# Designing a minibinder against a DUF4157 domain-containing protein

The target is a DUF4157 domain-containing protein from Armatimonadota.

Target sequence: MSWWCALSPDARLDEAITLIATVPGYEAVAAHLRRCTIRYVPTLEDRGQVTRFTGVILIGPEALYQGVVGLAETLVHEEYHTRQHPLLKTHSFWSGVFTRTDVMARYERPAYQAAADFLDSLARTHPEHAEEAQAEAELVRASYTSLYGLDP

Starting binder: VIKRSGDYPSLEIEDAPGVSVKDIILAKRAVARVVREMFKDPNSELDIDIKSDGTVIIEAIFSDGSRYTETVKLNGKDYHPLKITVRFQ

Modelled complex:
Amino acid sequence: MSWWCALSPDARLDEAITLIATVPGYEAVAAHLRRCTIRYVPTLEDRGQVTRFTGVILIGPEALYQGVVGLAETLVHEEYHTRQHPLLKTHSFWSGVFTRTDVMARYERPAYQAAADFLDSLARTHPEHAEEAQAEAELVRASYTSLYGLDP
Amino acid sequence: VIKRSGDYPSLEIEDAPGVSVKDIILAKRAVARVVREMFKDPNSELDIDIKSDGTVIIEAIFSDGSRYTETVKLNGKDYHPLKITVRFQ
């Protein structure tokens, strides 16, 4: 049993944020996450989400119970969404956006890109995590490609 | 068969040389999704069956006998027996 597997939900979140803080260029992201309200929701179907009104980061079991790299990726993704909150309150941001594809392009794409960029940086700077970070980045990019739908 | 005894599962995959890291990640995600479903029944049980061809079948067995099932395929080059351990805390 690894030390990671013995950690409580709060301890896992703390370790993932600590990992983010060690990646050059992500110190501010980690600092911001430590100021965010983050709640583990054991029934959450998504890996993570941010509540529209209050900006609370919700983390599901799929994110929490994978490795520290995957949890860190999810937290970086959701942290990006917290910075989108002021934009989500503006009528102009959502004006003319009425399809699911338009919502996904404006809302989700940059968060997927932020997460993939984080994983690339983690792989370059942390040899002990490099293989896992590369694999997670491939999965993030595959999800991104699927989300924006290339017609068969 | 593993009885749910807490709210905080842990998952370890041992003796997995030749199984890609990506496949390990996907297997962990599948187990986590099954455990998520187990939260709706505190008396549910977890069953994991690893086939010799690398197929992993992960099931939540609920007290009414119904099941939630996830299947993943591990595609290793130098396949060795896998050991998957789940504990609730």

Every structure and binding effect described here comes from computation, not measurement.

## The first strand and the helix

Round 1: What does Y8W+E14K+V35I do to the starting binder?

Prediction: It ranks lower, so the start remains the running best. The binder shifts: W8 gains a backbone hydrogen bond to target R12 but loses the tyrosine's contacts with target P9 and Y40. I35 reaches target Y65, while K14 only grazes target M1.

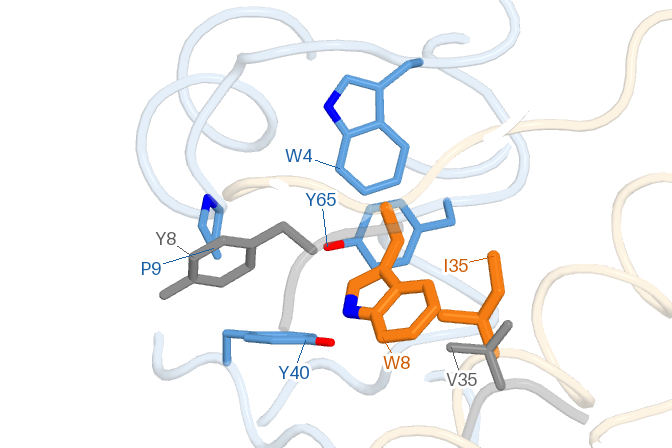
Y8W+V35I is shown with old side chains in gray, new ones in orange, and target W4, P9, Y40 and Y65 in blue. Dashes in these pictures mark polar contacts in a single prediction; the text counts only contacts that most of the models share.

Round 2: How does V21P+I25R+F39Y fare?

Prediction: It ranks far lower and is dropped. V21 and I25 originally lie along the target helix spanning E131 to L139, and F39 meets target P42. The variant cannot be placed reliably, so contacts cannot explain the result.

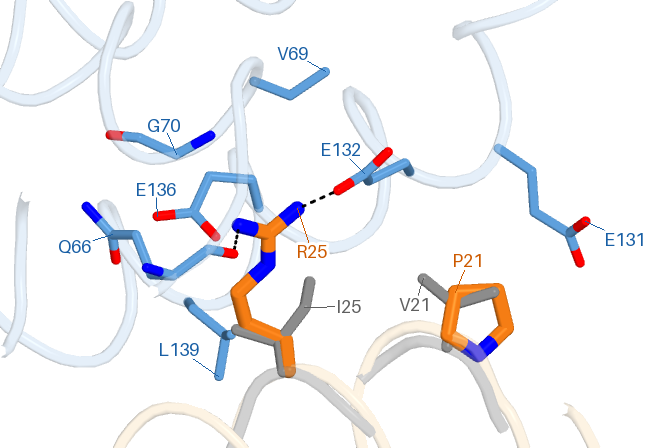
V21P+I25R is shown near target E131, E132, E136 and L139.

Round 3: What follows from Y8W+A32G+V35I?

Prediction: Computed binding goes up, giving a new running best. W8 lies along target A6 to P9, leaving target Y40 and Y65. I35 now contacts Y65, which G32 only brushes, and binder R36 gains a salt bridge to target E45. Round 1 shares two of these substitutions, so adding A32G or omitting E14K presumably matters.

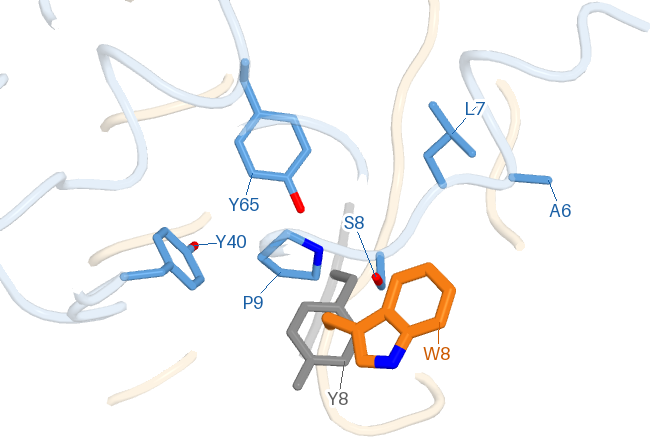
Y8W is shown with target A6 to P9, Y40 and Y65.

Round 4: What is the effect of K22E+L26T+R36I?

Prediction: It ranks far lower and is discarded. In the running best, K22 and R36 form salt bridges with target E138 and E45, and L26 touches target L139. Removing positive charge near these glutamates may be costly, but the variant has no dependable placement to check.

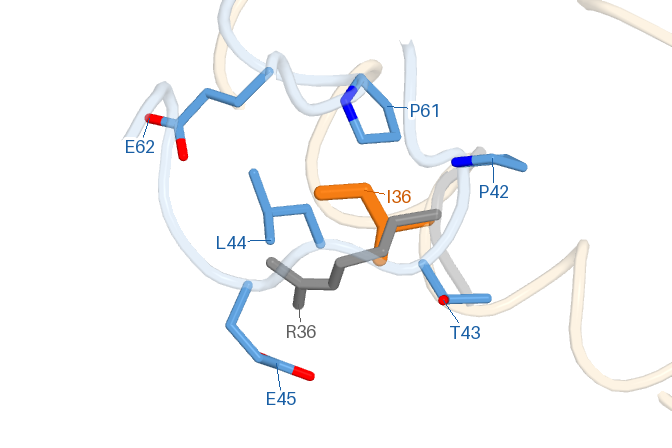
R36I is overlaid on the earlier pose beside target P42 to E45, P61 and E62.

Round 5: How does W8F+R36V compare?

Prediction: It is predicted to bind more weakly and is not kept. F8 trades target A6 to S8 for R12, Y40 and Y65. V36 keeps arginine's neighbors but loses the hydrogen bond and salt bridge to target E45, a plausible part of the cost.

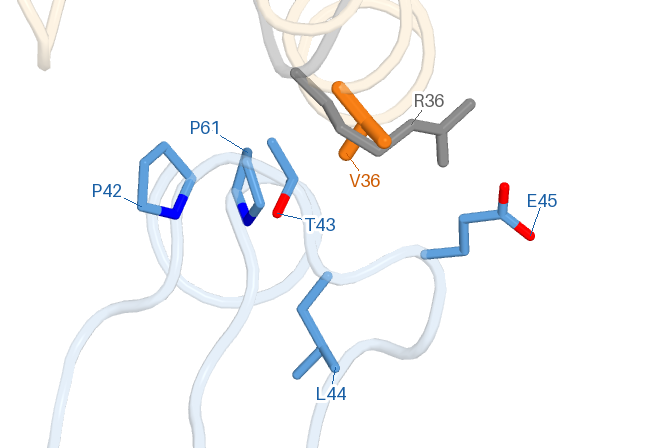
R36V is shown with target P42 to E45 and P61.

Round 6: What happens with P9V+P81Q?

Prediction: The pair is predicted to strengthen binding and joins the running best. V9 keeps the backbone hydrogen bond to target Y65, rests against that residue and adds a backbone bond to target R12. Unlike proline, valine has a backbone NH and suits a strand. Q81 makes no lasting target contact, so V9 is the likelier contributor, though it is not tested alone.

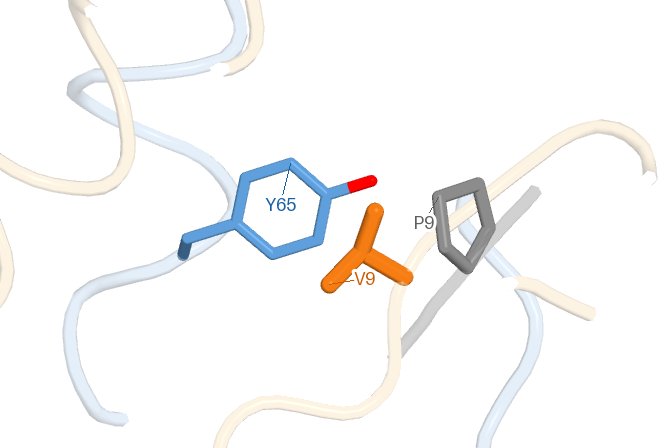
P9V is shown beside target Y65.

Round 7: Where does S10T+E14K+K28R rank?

Prediction: It ranks higher and becomes the running best. Where K28 only skims target Y65, R28 hydrogen-bonds to the backbone of target Q66 and forms a salt bridge with target E132. T10 touches target C5 without serine's hydrogen bond, and K14 has no steady partner. Arginine's ability to engage several partners may explain the gain, though it is not isolated.

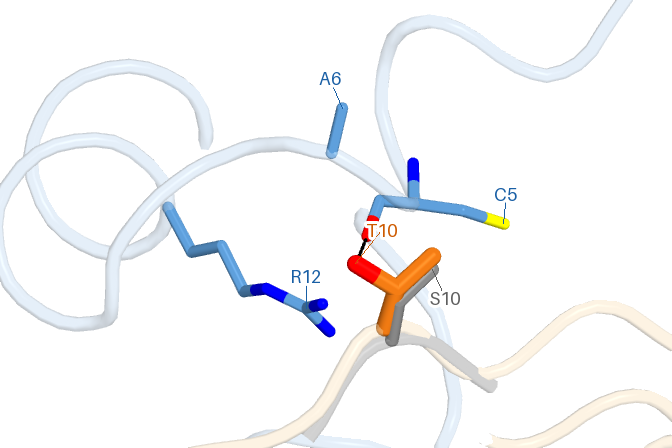
S10T is shown with target C5, A6 and R12.

## The helix facing target Q66, E136 and L139

Round 8: What does V21R+I25L+R28Y do?

Prediction: Computed binding goes down, and the running best stands. Y28 gives up arginine's bonds to target Q66 and E132, a likely cost. R21 loses target E131, while L25 adds target E132 and A135.

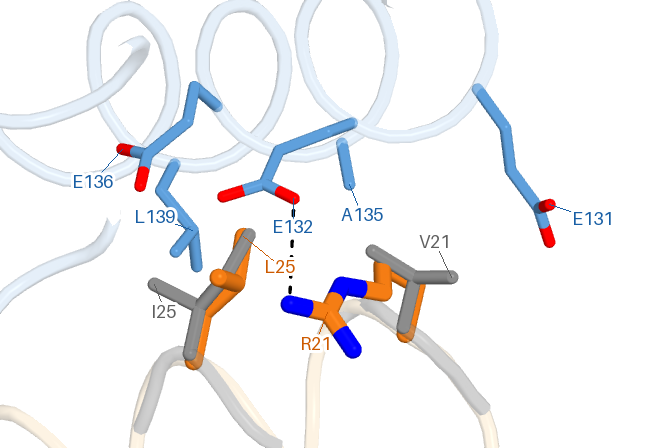
V21R+I25L is shown with target E131, E132, A135, E136 and L139.

Round 9: How does I25L+E37D fare?

Prediction: It ranks far lower and is dropped. L25 again touches more of the target helix than isoleucine, D37 keeps a negative charge near target E45, and binder W8 loses target A6. These modest changes do not explain so large a fall.

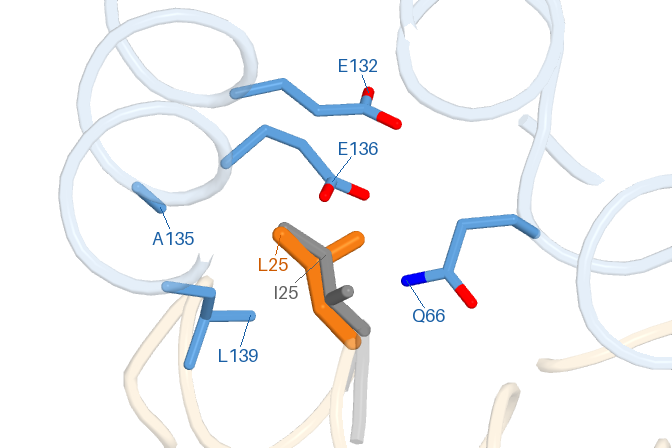
I25L is shown with target E132, A135, E136 and L139.

Round 10: What comes of I25K+R29V?

Prediction: It is predicted to weaken binding greatly and is set aside. V29 loses arginine's hydrogen bond to target Q66 and salt bridge to target E136. K25 takes over both, along with the nearness to positive target R47, which suggests that supplying these bonds from another position is not enough.

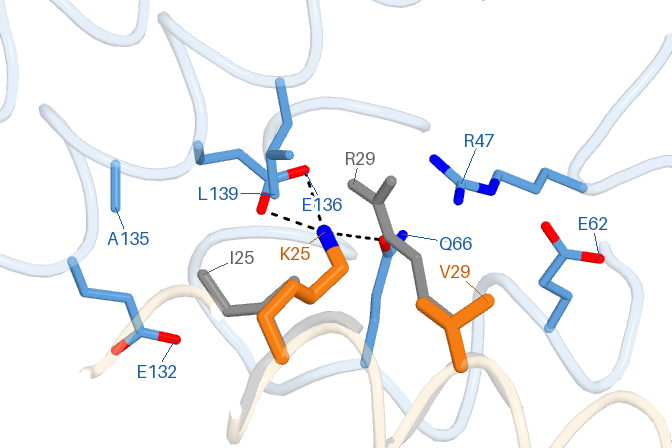
I25K+R29V is shown with target R47, E62, Q66, E136 and L139.

Round 11: How does L11V+R29I+E37S compare?

Prediction: Computed binding falls sharply, leaving the running best unchanged. I29 still touches target E62, but its hydrocarbon side chain cannot bond to target Q66 or E136. V11 and S37 make no steady contact. Any relief from removing the negative charge near target E45 is apparently outweighed.

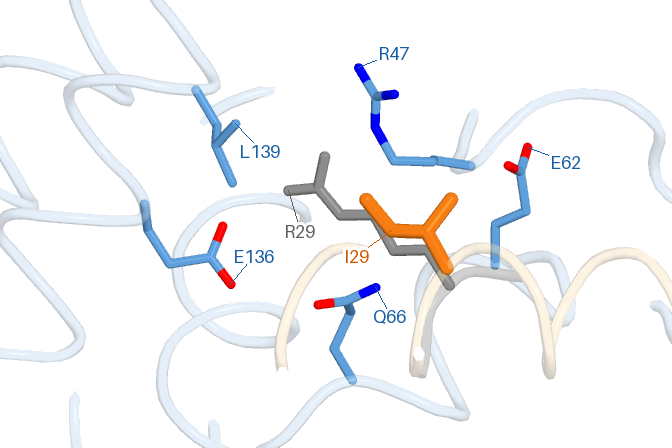
R29I is shown with target E62, Q66 and E136.

Round 12: What about V9I+R29N+E37K?

Prediction: It ranks far lower and is discarded. I9 preserves valine's contacts, and K37 finds no partner. N29, polar but short and neutral, loses arginine's bonds to target Q66 and E136. Binder K22 and L26 also leave target L139, suggesting that this end of the helix loosens.

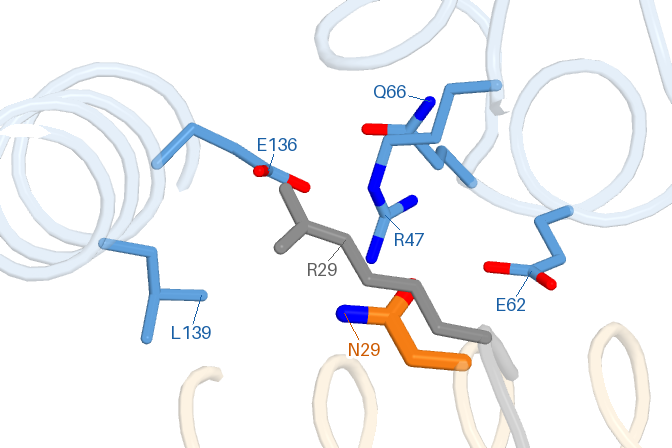
R29N is shown with target R47, Q66, E136 and L139.

## Along the helix to the target's P42–E45 loop

Round 13: What is the effect of R29P+R36L?

Prediction: It ranks far lower and is not kept. The arginines that pair with target E136 and E45 are both removed, and proline may distort the helix. No reliable bound arrangement emerges, so these explanations remain tentative.

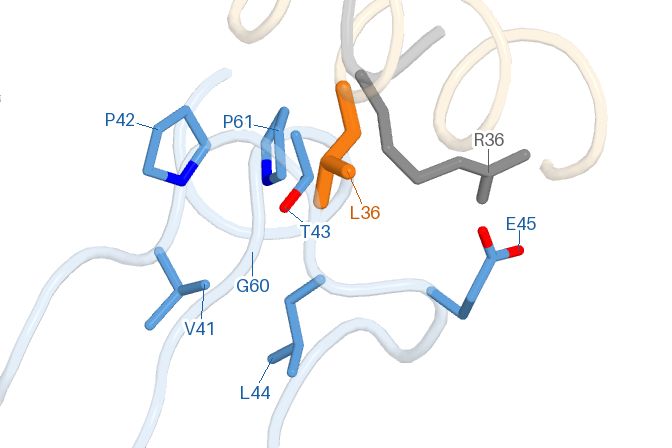
R36L is overlaid on the earlier pose near target V41 to E45, G60 and P61.

Round 14: How does V9F+L11F+R36K fare?

Prediction: It is predicted to bind much more weakly, so the running best stays. K36 keeps both bonds to target E45 but loses target T43 and L44. F9 loses the bond to target R12, F11 remains peripheral, and binder R28 leaves target Q66. Charge alone may not suffice at position 36, though the losses cannot be separated.

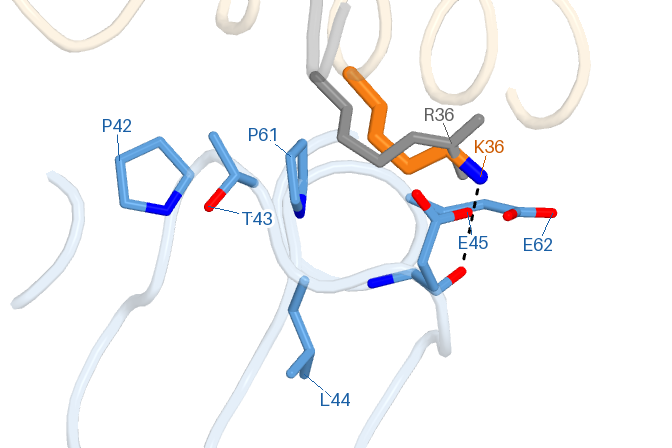
R36K is shown with target P42 to E45, P61 and E62.

Round 15: What follows from I25E+R28K+E37I?

Prediction: Computed binding drops steeply, and the variant is rejected. E25 hydrogen-bonds to the backbone of target G67 but sits near target E132 and E136, which probably repel it. K28 lacks arginine's salt bridge, I37 has no steady partner, and binder R36 loses its bonds to target E45.

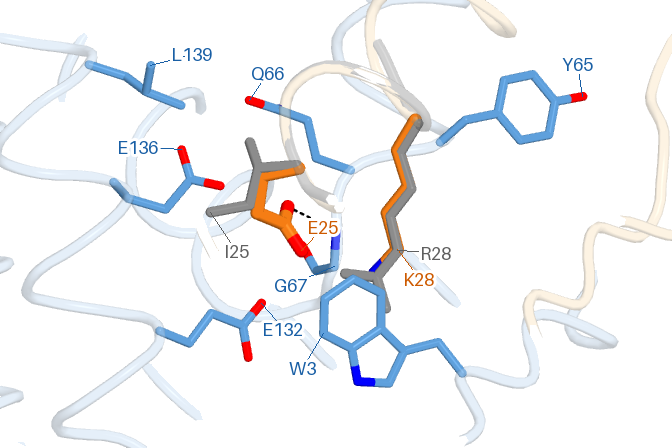
I25E+R28K is shown with target W3, Q66, G67, E132 and E136.

Round 16: Where does I25T+K40L rank?

Prediction: It ranks far lower and is dropped. The smaller T25 keeps target L139 but loses E136, and L40 cannot make lysine's salt bridge to target E45. Binder R28 and R36 lose their salt bridges too, so the disruption may extend along the helix.

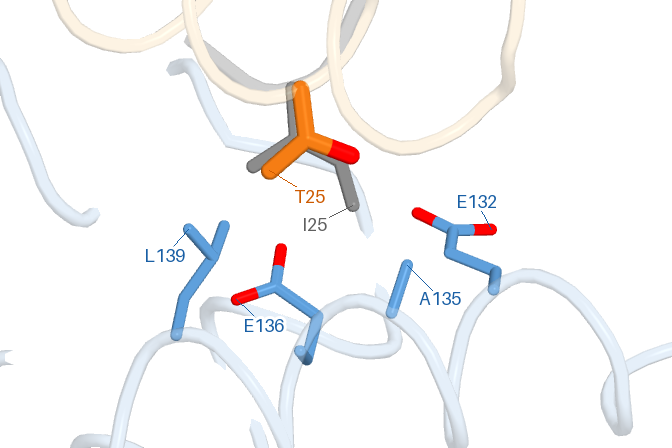
I25T is shown with target E132, A135, E136 and L139.

Round 17: What does R36Y+E37D+F39Y do?

Prediction: It is predicted to weaken binding greatly, and the running best holds. Y36 retains arginine's neighbors without bonding to target E45, and binder K40 loses its salt bridge there too. Y39 still meets target P42, while D37 makes no steady contact. Leaving E45 unpaired is a plausible cause.

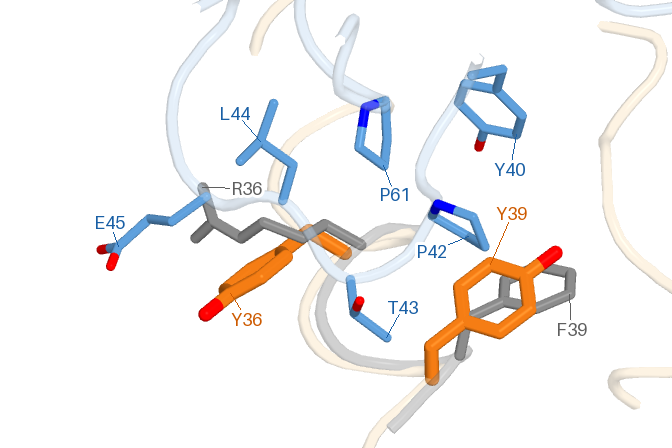
R36Y+F39Y is shown with target Y40, P42 to E45 and P61.

## The whole interface

The overall best design comes from round 7. It carries Y8W+P9V+S10T+E14K+K28R+A32G+V35I+P81Q, ranks far higher than the start and has a confidently predicted interface.

Final binder: VIKRSGDWVTLEIKDAPGVSVKDIILARRAVGRVIREMFKDPNSELDIDIKSDGTVIIEAIFSDGSRYTETVKLNGKDYHQLKITVRFQ

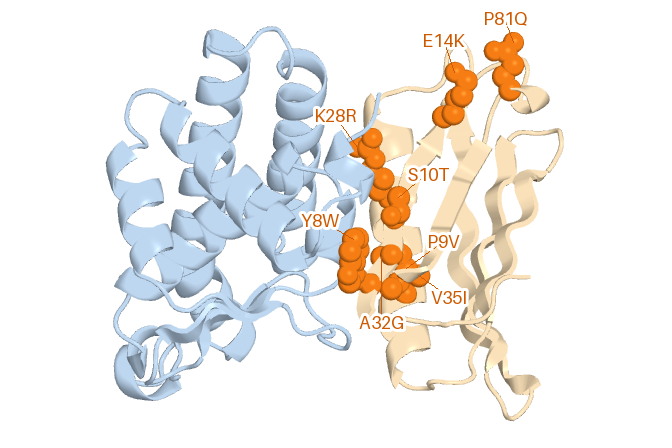
The final complex is shown with the target in pale blue, the binder in pale orange and the substituted side chains as orange spheres.

The predictions favor a binder helix that offers long, positive side chains to the target's glutamates: R28 to E132, R29 to E136, R33 to E62, and R36 and K40 to E45. Arginine appears especially suitable at 28, 29 and 36, where it also makes hydrogen bonds.

They also favor nonpolar contacts alongside these charges: I25 and L26 against target L139, V9 and I35 against target Y65, and W8 along target A6 to P9, accompanied by glycine at binder position 32.

Designs rank lower when they replace R28, R29 or R36, even with lysine where tried, or exchange I25 for a charged residue, threonine or leucine. Because substitutions always come in groups, these individual preferences are inferred. On that evidence, the predictions favor preserving the arginines and I25, and avoiding negative charge beside target E132 and E136.